# Reading a Protein Interface Residue by Residue: A Minibinder Against Single-Stranded DNA-Binding Protein

The target was single-stranded DNA-binding protein, which coats and protects exposed single strands of DNA in the cell. The sequence used may be one domain of it.

Target sequence: MSGSLNKVQLIGRLGADPEIKQMVNGKNVARLSVATSQSWKDKSTGERKEKTEWHRVVIFNEGLVNIVQQYLKKGANVYLEGQLSTRKWKDEKSGQDKYSTEVVLQGYNSSLTMLGGKNNPNNSNEASQEKSSLPNDQMSQDNSDLDDEIPF

The site had three parts. The first was the target's C-terminal tail, D147 to F152, where acidic residues run into the greasy I150, P151 and F152. The second was a strand surface formed by Q9, I11, Y79, E81 and S111 to T113, with L115 at its edge and K7 nearby. The third was a polar loop, G107 to S110, with N61 beside it.

The binder was a minibinder of 67 residues, built from three helices.

Starting binder sequence: GLRYERAFKAMFRRVWRGASRRQRRFLRRNFPRYAAKYNRIRRNFPGLSPRQAANIMRSRMRAHLAQ

Here is the predicted structure of the unmutated complex.
Amino acid sequence: MSGSLNKVQLIGRLGADPEIKQMVNGKNVARLSVATSQSWKDKSTGERKEKTEWHRVVIFNEGLVNIVQQYLKKGANVYLEGQLSTRKWKDEKSGQDKYSTEVVLQGYNSSLTMLGGKNNPNNSNEASQEKSSLPNDQMSQDNSDLDDEIPF
Amino acid sequence: GLRYERAFKAMFRRVWRGASRRQRRFLRRNFPRYAAKYNRIRRNFPGLSPRQAANIMRSRMRAHLAQ
């Protein structure tokens, strides 16, 4: 079978507070509106131009939904990885089929990271979220110590 | 010793210290992939600080360890 790649990376800011909805199966889903901006100098006029693109982001990964729910607000600066997906829906006003392209975060290869603010790029939220969920390691394990050496 | 940036090394050490023996084997096995990804982030997003790039990698590594 031929391989394919569907991978999107964005760095941007939330344009609104996240929306959290509960699916039929009881699990929560988060929706983000993420802005990315680009600027350049117009060759014909010499003026600075700016273009903002708005991205619909949908998060099914339950761990990431929890982070969104607890910490993300309008204006937050984020890095994310996900996949493009286009879904069909019916516009209730017009009754016509409509299509939306979204960046979907689910599964093993998705990620979301808060990048912090201007004066505090290592936001205390992420620094204080130390990994208490990691299992306690078995330090001083016998003959496996050589395999436990840090790789650098 | 100057093969990897300080921010990446510091982040990796913190994850390593909290990792179980099994998780450390996983981290070692995947270390070249994580280091390469960090370097790509640094090249592709020069506006990010080394600490921000390291935080992106920390989040990815922790997500992998939780699976």

In the starting model, helix 1 placed F12 and W16 on the tail, and F31 of helix 2 joined them. F45 and L48, in the loop before helix 3, covered I11. On helix 3, I56 packed on Y79, T113 and L115, while R60 paired with E81. All structures and binding outcomes here were computed, and none has been tested at the bench.

Each candidate below was compared with the parent, meaning the best design up to that point.

## A19S, R21K and I56M

A19, in the loop after helix 1, had no steady contact with the target. R21, at the start of helix 2, lightly touched the target's D142 and D148. I56 sat on Y79, T113 and L115. Scored the triple variant; predicted verdict: detrimental. The parent stayed as it was.

The model did not settle on a trustworthy placement, so the new contacts could not be read. The flexible methionine may have filled I56's place less well, but three replacements came together and none can be singled out.

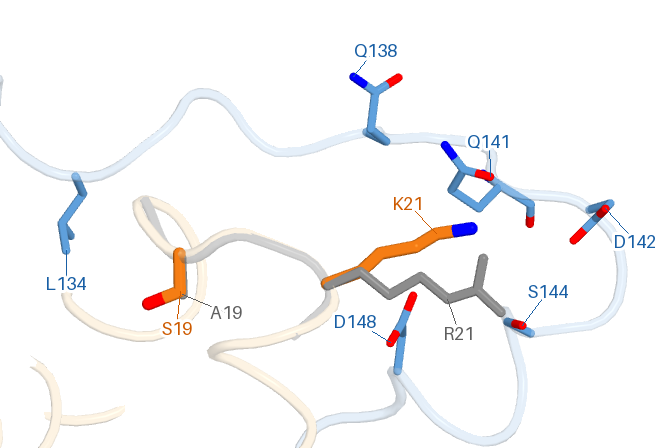
Close-up of A19S and R21K, laid onto the parent's pose, with old side chains gray, new ones orange and target residues including L134, D142 and D148 blue. In every panel, a dashed line is a polar contact in that particular model; only those that persist from model to model count as bonds in the text.

## A63N

A63, near the end of helix 3, faced the polar loop without a steady contact. Predicted status of A63N: affinity improved over the running best. It became the new parent.

N63 now lightly met the target's N61, G107, Y108 and S110. Nearby, R60 gained hydrogen bonds to N109, while S59 exchanged its hydrogen bond with T113 for packing. A polar side chain probably suited this polar loop better than alanine's methyl group, and here a single replacement carried the whole effect.

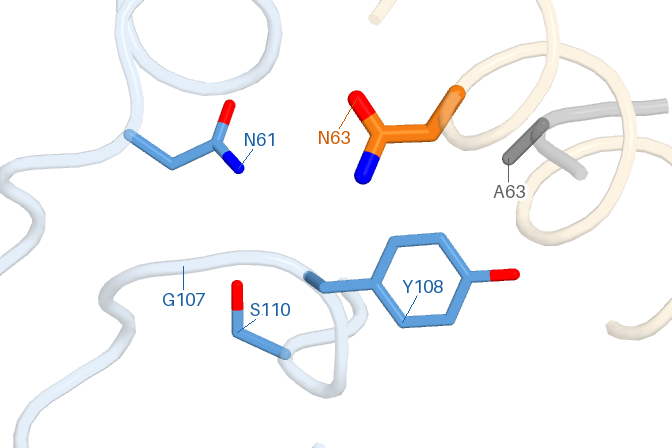
Close-up of A63N beside target residues N61, G107, Y108 and S110.

## W16F, R51N and N55H

W16, on helix 1, packed on D148, E149, I150 and P151 of the tail. R51, on helix 3, brushed N123 and A127, and N55 hydrogen-bonded to the backbone of M114. In the triple variant, the binder's predicted hold on the target was weaker, and the parent was kept.

F16 lost P151, the pose shifted, and F12 let go of I150. H55 kept its backbone bond and added packing on T113, which evidently did not make up the difference. Phenylalanine's smaller aromatic surface is a likely contributor, though not an isolated one.

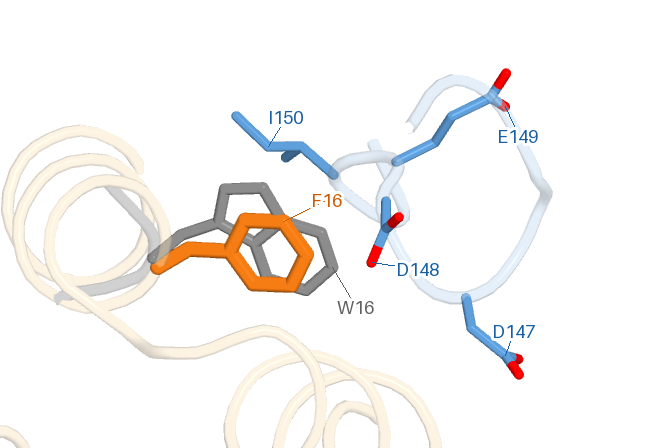
Close-up of W16F, with the old binder laid onto the new pose, near target residues D147, D148, E149 and I150.

## F26W, F31L and R60K

F26, on helix 2, lightly touched Y108, and F31 packed on P151 and F152. R60 held a salt bridge with E81, packed on N109, and hydrogen-bonded to N109 and S111. With these three replacements, binding to the target was predicted to be worse. The parent did not change.

W26 lost its touch on Y108, while L31 still met P151 and F152. K60 kept only the salt bridge, and K37 lost its own pairing with E81. Lysine offers fewer hydrogen-bonding groups than arginine, which fits the losses at N109 and S111, but the outcome belongs to the set.

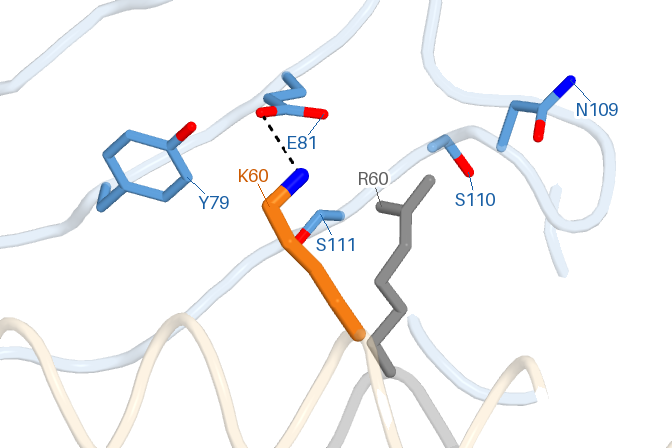
Close-up of R60K near target residues Y79, E81, N109, S110 and S111.

## I41L, S59N and H64Q

I41, at the end of helix 2, grazed Y79. S59 packed on T113, and H64 packed on Y108 while hydrogen-bonding to it. Carrying all three replacements, the binder was predicted to bind better than the running best, and it became the parent.

L41 now packed firmly on Y79, N59 hydrogen-bonded to T113, and Q64 kept its packing on Y108. N63 gained a hydrogen bond to the backbone of Y108, though F45 lost its packing on Y79. The longer amide of asparagine may have reached T113 more easily than serine. The candidate does not show which replacement mattered most.

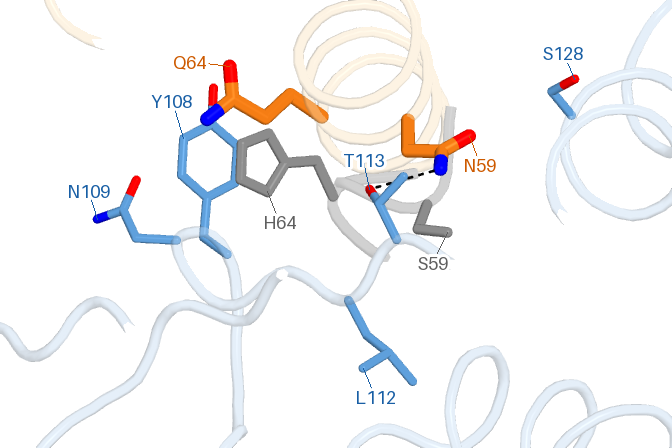
Close-up of S59N and H64Q near target residues Y108, N109, L112, T113 and S128.

## R60K

Here R60K was tried alone. R60 bridged to E81 and hydrogen-bonded to N109, through both its side chain and its backbone. Relative to the running best, the replacement seemed, by prediction, to leave complex formation unaffected. The parent was retained.

The pose shifted and the bonds to N109 disappeared, but K60 still paired with E81. Keeping the positive charge opposite E81 may have been enough to hold the balance.

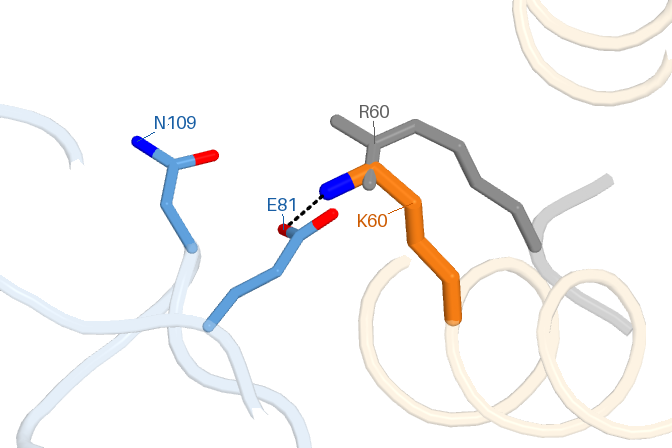
Close-up of R60K near target residues E81 and N109.

## R13M, R17M and R62Q

R13, on helix 1, packed on I150 and F152. R17 and R62 had no steady contact with the target. Scored the triple variant; predicted verdict: detrimental. The parent held its place.

M13 still packed on I150 and F152, and the other two positions remained free. The one listed loss was Q52's packing on L115, some way off. The contacts therefore explain little. Removing three positive charges from a binder that faces an acidic tail may have cost some long-range attraction.

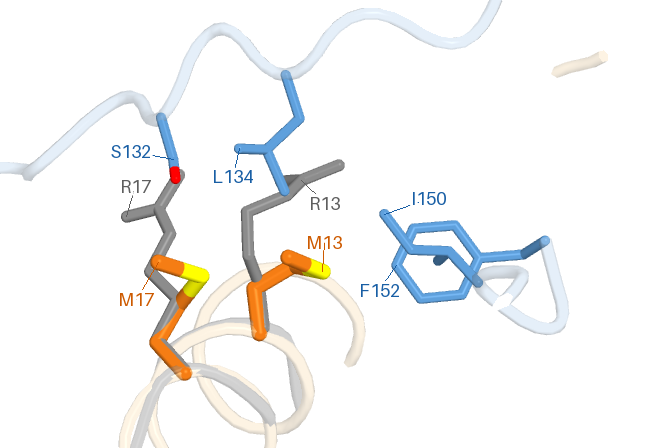
Close-up of R13M and R17M, with the old binder laid onto the new pose, near target residues S132, L134, I150 and F152.

## F26L, I56V and R62K

F26 lightly touched Y108, I56 packed on Y79, T113 and L115, and R62 touched nothing steadily. Predicted status of the set: affinity diminished versus the running best. The parent carried on.

V56 kept Y79 and T113 but lost L115, and L26 no longer reached Y108. The hydrogen bonds from R60 to N109 and from N63 to Y108 went too. Valine is one carbon shorter than isoleucine, which fits the lost contact with L115, but the effect was shared among three replacements.

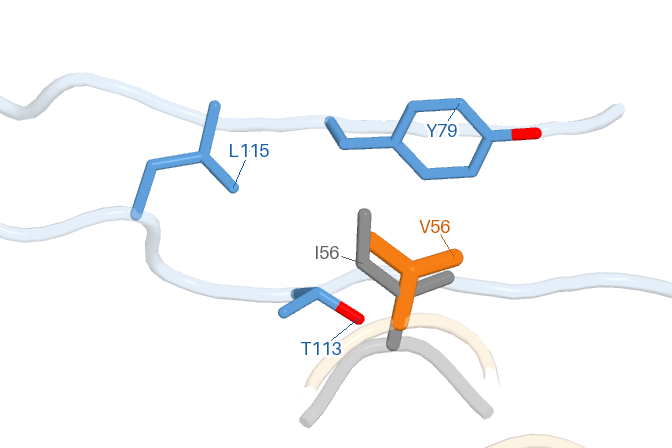
Close-up of I56V near target residues Y79, T113 and L115.

## L48V

L48, in the loop before helix 3, packed on I11 and L115. In the L48V variant, the binder's predicted hold on the target was weaker, so the parent remained.

V48 only grazed I11 and lost L115 altogether. The pose shifted and R28 picked up a salt bridge with E149, which did not compensate. Since this was a lone replacement, the loss can be laid to it, most likely because valine is too small to fill the space between I11 and L115.

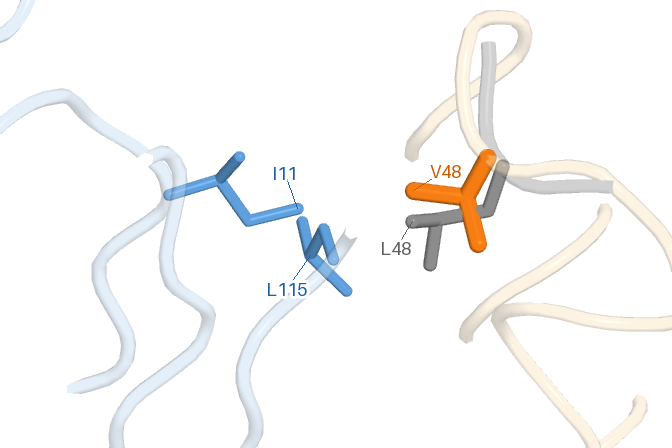
Close-up of L48V near target residues I11 and L115.

## F45V, R51K and Q52R

F45 packed on Q9 and I11. R51 brushed P121, N122 and N125. Q52 packed on L115 and hydrogen-bonded to its backbone. Under this set, binding was predicted to be far worse, and the parent was unchanged.

No reliable placement emerged, so no new contacts can be described. Valine offers much less surface than phenylalanine for covering I11, which may be part of the cause, but the three replacements cannot be separated.

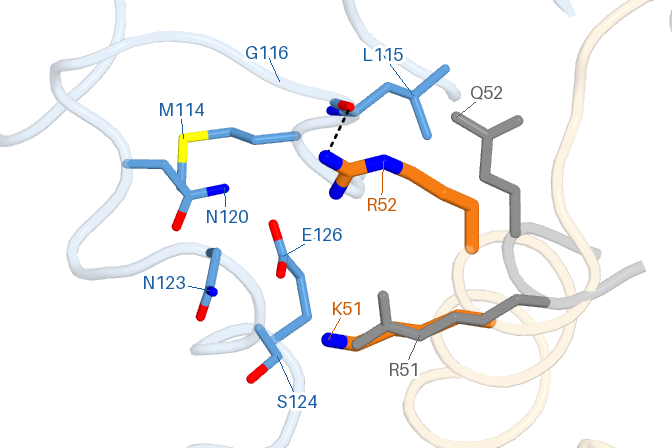
Close-up of R51K and Q52R near target residues including M114, L115, G116 and N123.

## F12L, R13E and N63E

F12 packed on I150, P151 and F152, and R13 on I150 and F152. N63 hydrogen-bonded to the backbone of Y108. Carrying the three replacements, the binder was predicted to bind worse than the running best. The parent stood.

L12 kept only F152, E13 kept only I150, and E63 merely grazed S110. The pose moved, and R28 and F31 lost tail contacts as well. Leucine's smaller, non-aromatic side chain probably covered the tail less fully, though the other two changes may have contributed.

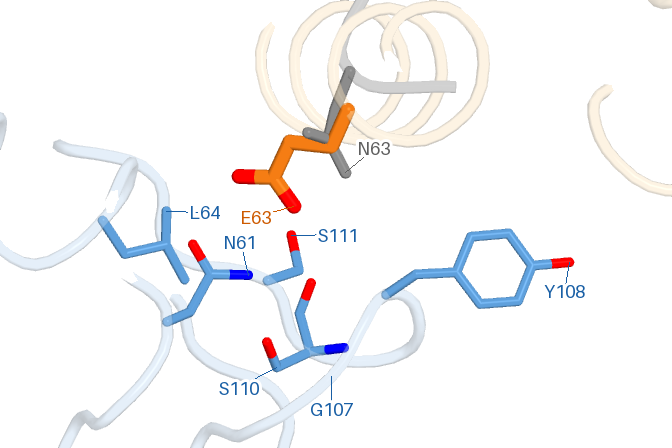
Close-up of N63E near target residues N61, G107, Y108 and S110.

## K37H, Q52E and R60K

K37, on helix 2, paired with E81 but also sat close to the like-charged K7. Q52 packed on L115 and bonded to its backbone, and R60 bridged to E81 and bonded to N109. Relative to the running best, the set seemed, by prediction, to favor complex formation with the target. It became the new parent.

H37 hydrogen-bonded to E81, E52 kept L115 and bonded to the backbone of G116, and K60 held its salt bridge. Histidine is mostly uncharged at neutral pH, so it may have eased the crowding of positive charge near K7. R60K had been neutral alone, which hints that the gain lay with the other two.

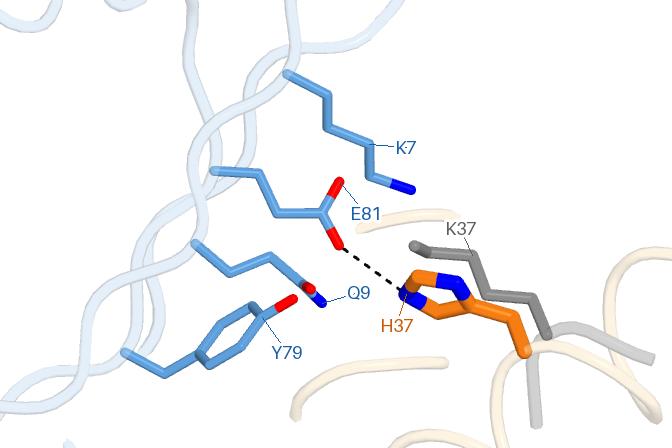
Close-up of K37H near target residues K7, Q9, Y79 and E81.

## G18A, Y38F and N55L

G18, on helix 1, brushed L134. Y38, on helix 2, had no steady contact, and N55 packed on N122. Scored the triple variant; predicted verdict: beneficial. It took over as parent.

A18 and F38 touched nothing steadily, and L55 only grazed T113. Y4 even lost its packing on F152. The contacts do not account for the gain. Alanine generally favors helices more than glycine does, so a steadier binder is one possibility.

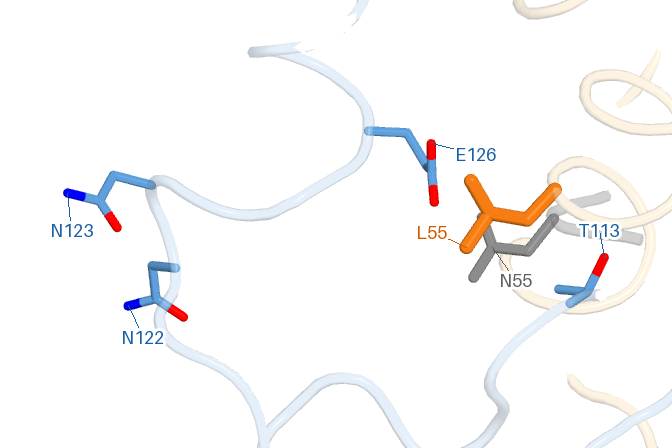
Close-up of N55L near target residues T113, N122, N123 and E126.

## F12K, R28H and N59V

F12 packed on P151 and F152, R28 packed on E149, and N59 hydrogen-bonded to T113. Predicted status of the set: affinity greatly diminished versus the running best. The parent was kept.

K12 held only F152, H28 moved to P151, and V59 packed on N122 without the bond to T113. The pose shifted, and K9, R13 and W16 each lost a tail contact. A charged lysine probably suited the greasy end of the tail poorly, although all three changes may have played a part.

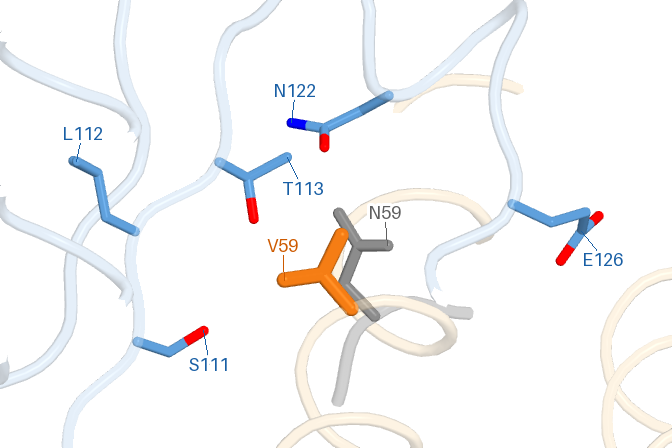
Close-up of N59V near target residues S111, L112, T113, N122 and E126.

## P32R, R40D and R62L

All three sat on the second and third helices. P32 and R62 had no steady contact, and R40 lay near the like-charged K7. In this variant, the binder's predicted hold on the target was about the same, and the parent was retained.

None of the new side chains made a steady contact. With so little touching the target before or after, a near-neutral result is unsurprising.

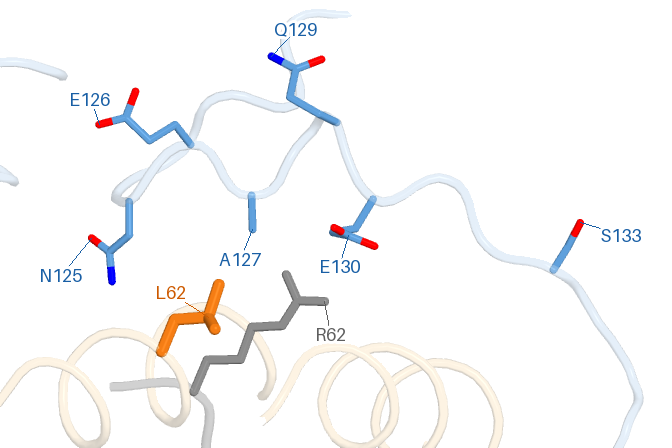
Close-up of R62L near target residues including N125, E126, Q129 and E130.

## K60R, R62A and N63A

K60 paired with E81 while lying close to K7. R62 was free of the target. N63 hydrogen-bonded to N61 and to the backbone of G107, Y108 and S110. With the three replacements, binding was predicted to be worse, and the parent was not displaced.

R60 kept the salt bridge, but A63 only grazed Y108 and S110. The pose shifted, and F26 and Q64 lost contacts with Y108. Alanine's side chain cannot form hydrogen bonds, so losing N63 is the likeliest cost, in line with the gain when A63N was made alone.

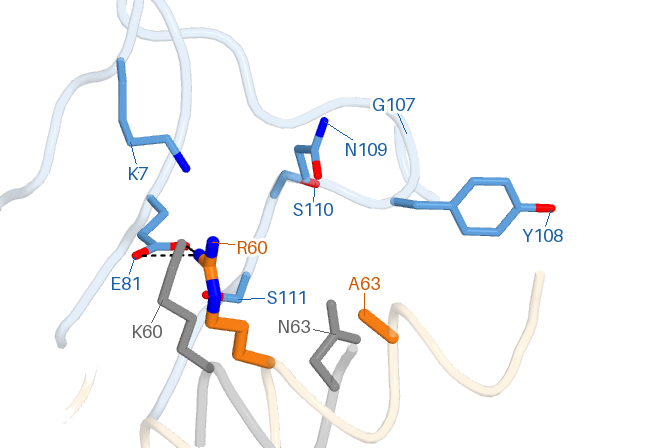
Close-up of K60R and N63A near target residues K7, E81, G107, Y108 and N109.

## R33H, A35V and M61I

R33, on helix 2, grazed Y108, while A35 and M61 had no steady contact. Carrying these replacements, the binder was predicted to bind about like the running best. The parent went forward unchanged.

H33 lost its light touch, and V35 and I61 stayed clear of the target. Elsewhere, R24 gained a salt bridge with D148 and Q64 lost a backbone bond to Y108. Those two changes may have offset each other.

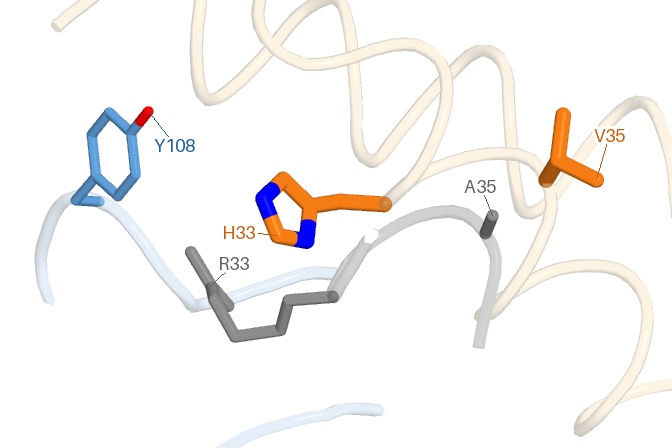
Close-up of R33H and A35V near target residue Y108.

## R17Q, R24L and L41E

R17 grazed L146, R24 had no steady contact, and L41 packed on Y79. Relative to the running best, the set seemed, by prediction, to strongly disfavor complex formation with the target. The parent kept its place.

E41 hydrogen-bonded to Q9 but sat near the like-charged E81, and H37 lost its bond to E81. The pose shifted, F26 left Y108, and K60 turned to Y79. Placing a negative charge beside E81 is a plausible cause, but two arginines were lost in the same step.

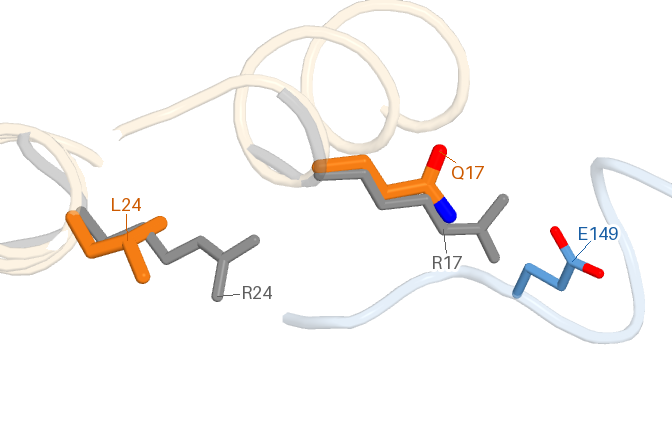
Close-up of R17Q and R24L, with the old binder laid onto the new pose, near target residue E149.

## The Final Design

The best design was the parent set by G18A, Y38F and N55L. It also carried A63N, I41L, S59N, H64Q, K37H, Q52E and R60K. It was predicted to bind far better than the starting binder, with a confidently modelled interface.

Final binder sequence: GLRYERAFKAMFRRVWRAASRRQRRFLRRNFPRYAAHFNRLRRNFPGLSPREAALIMRNKMRNQLAQ

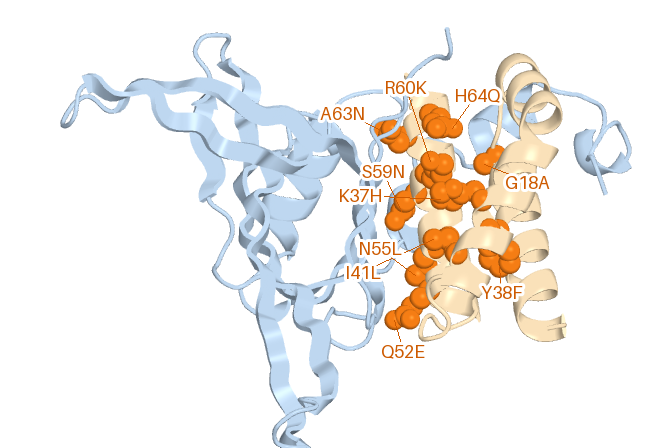
The whole final complex, with the target pale blue, the binder pale orange and the side chains that differ from the start shown as orange spheres.

## What This Target Wants from a Binder

The predictions favor large hydrophobic side chains, mostly aromatic, against the tail. F12, W16 and F31 cover I150, P151 and F152, and every set that replaced one of them fared worse, though never in isolation.

Against the strands, they favor well-sized greasy residues: F45 and L48 on I11, L41 on Y79, and I56 across Y79, T113 and L115. Only L48 was tested alone, and trimming it to valine was costly. A negative charge at position 41, near E81, is best avoided.

E81 calls for a positive charge at position 60, where lysine and arginine scored alike when swapped alone. Histidine at 37 and glutamate at 52 look suitable, though they arrived together.

The polar loop favors asparagine at 63, the best-supported lesson here: adding it alone helped, and both sets that removed it did worse. Asparagine at 59 and glutamine at 64 appear to help in the same way, with less certainty.

Positions that never touch the target, such as 62, offer little to gain by contact. Even so, stripping several arginines at once carries a predicted risk beside such an acidic tail.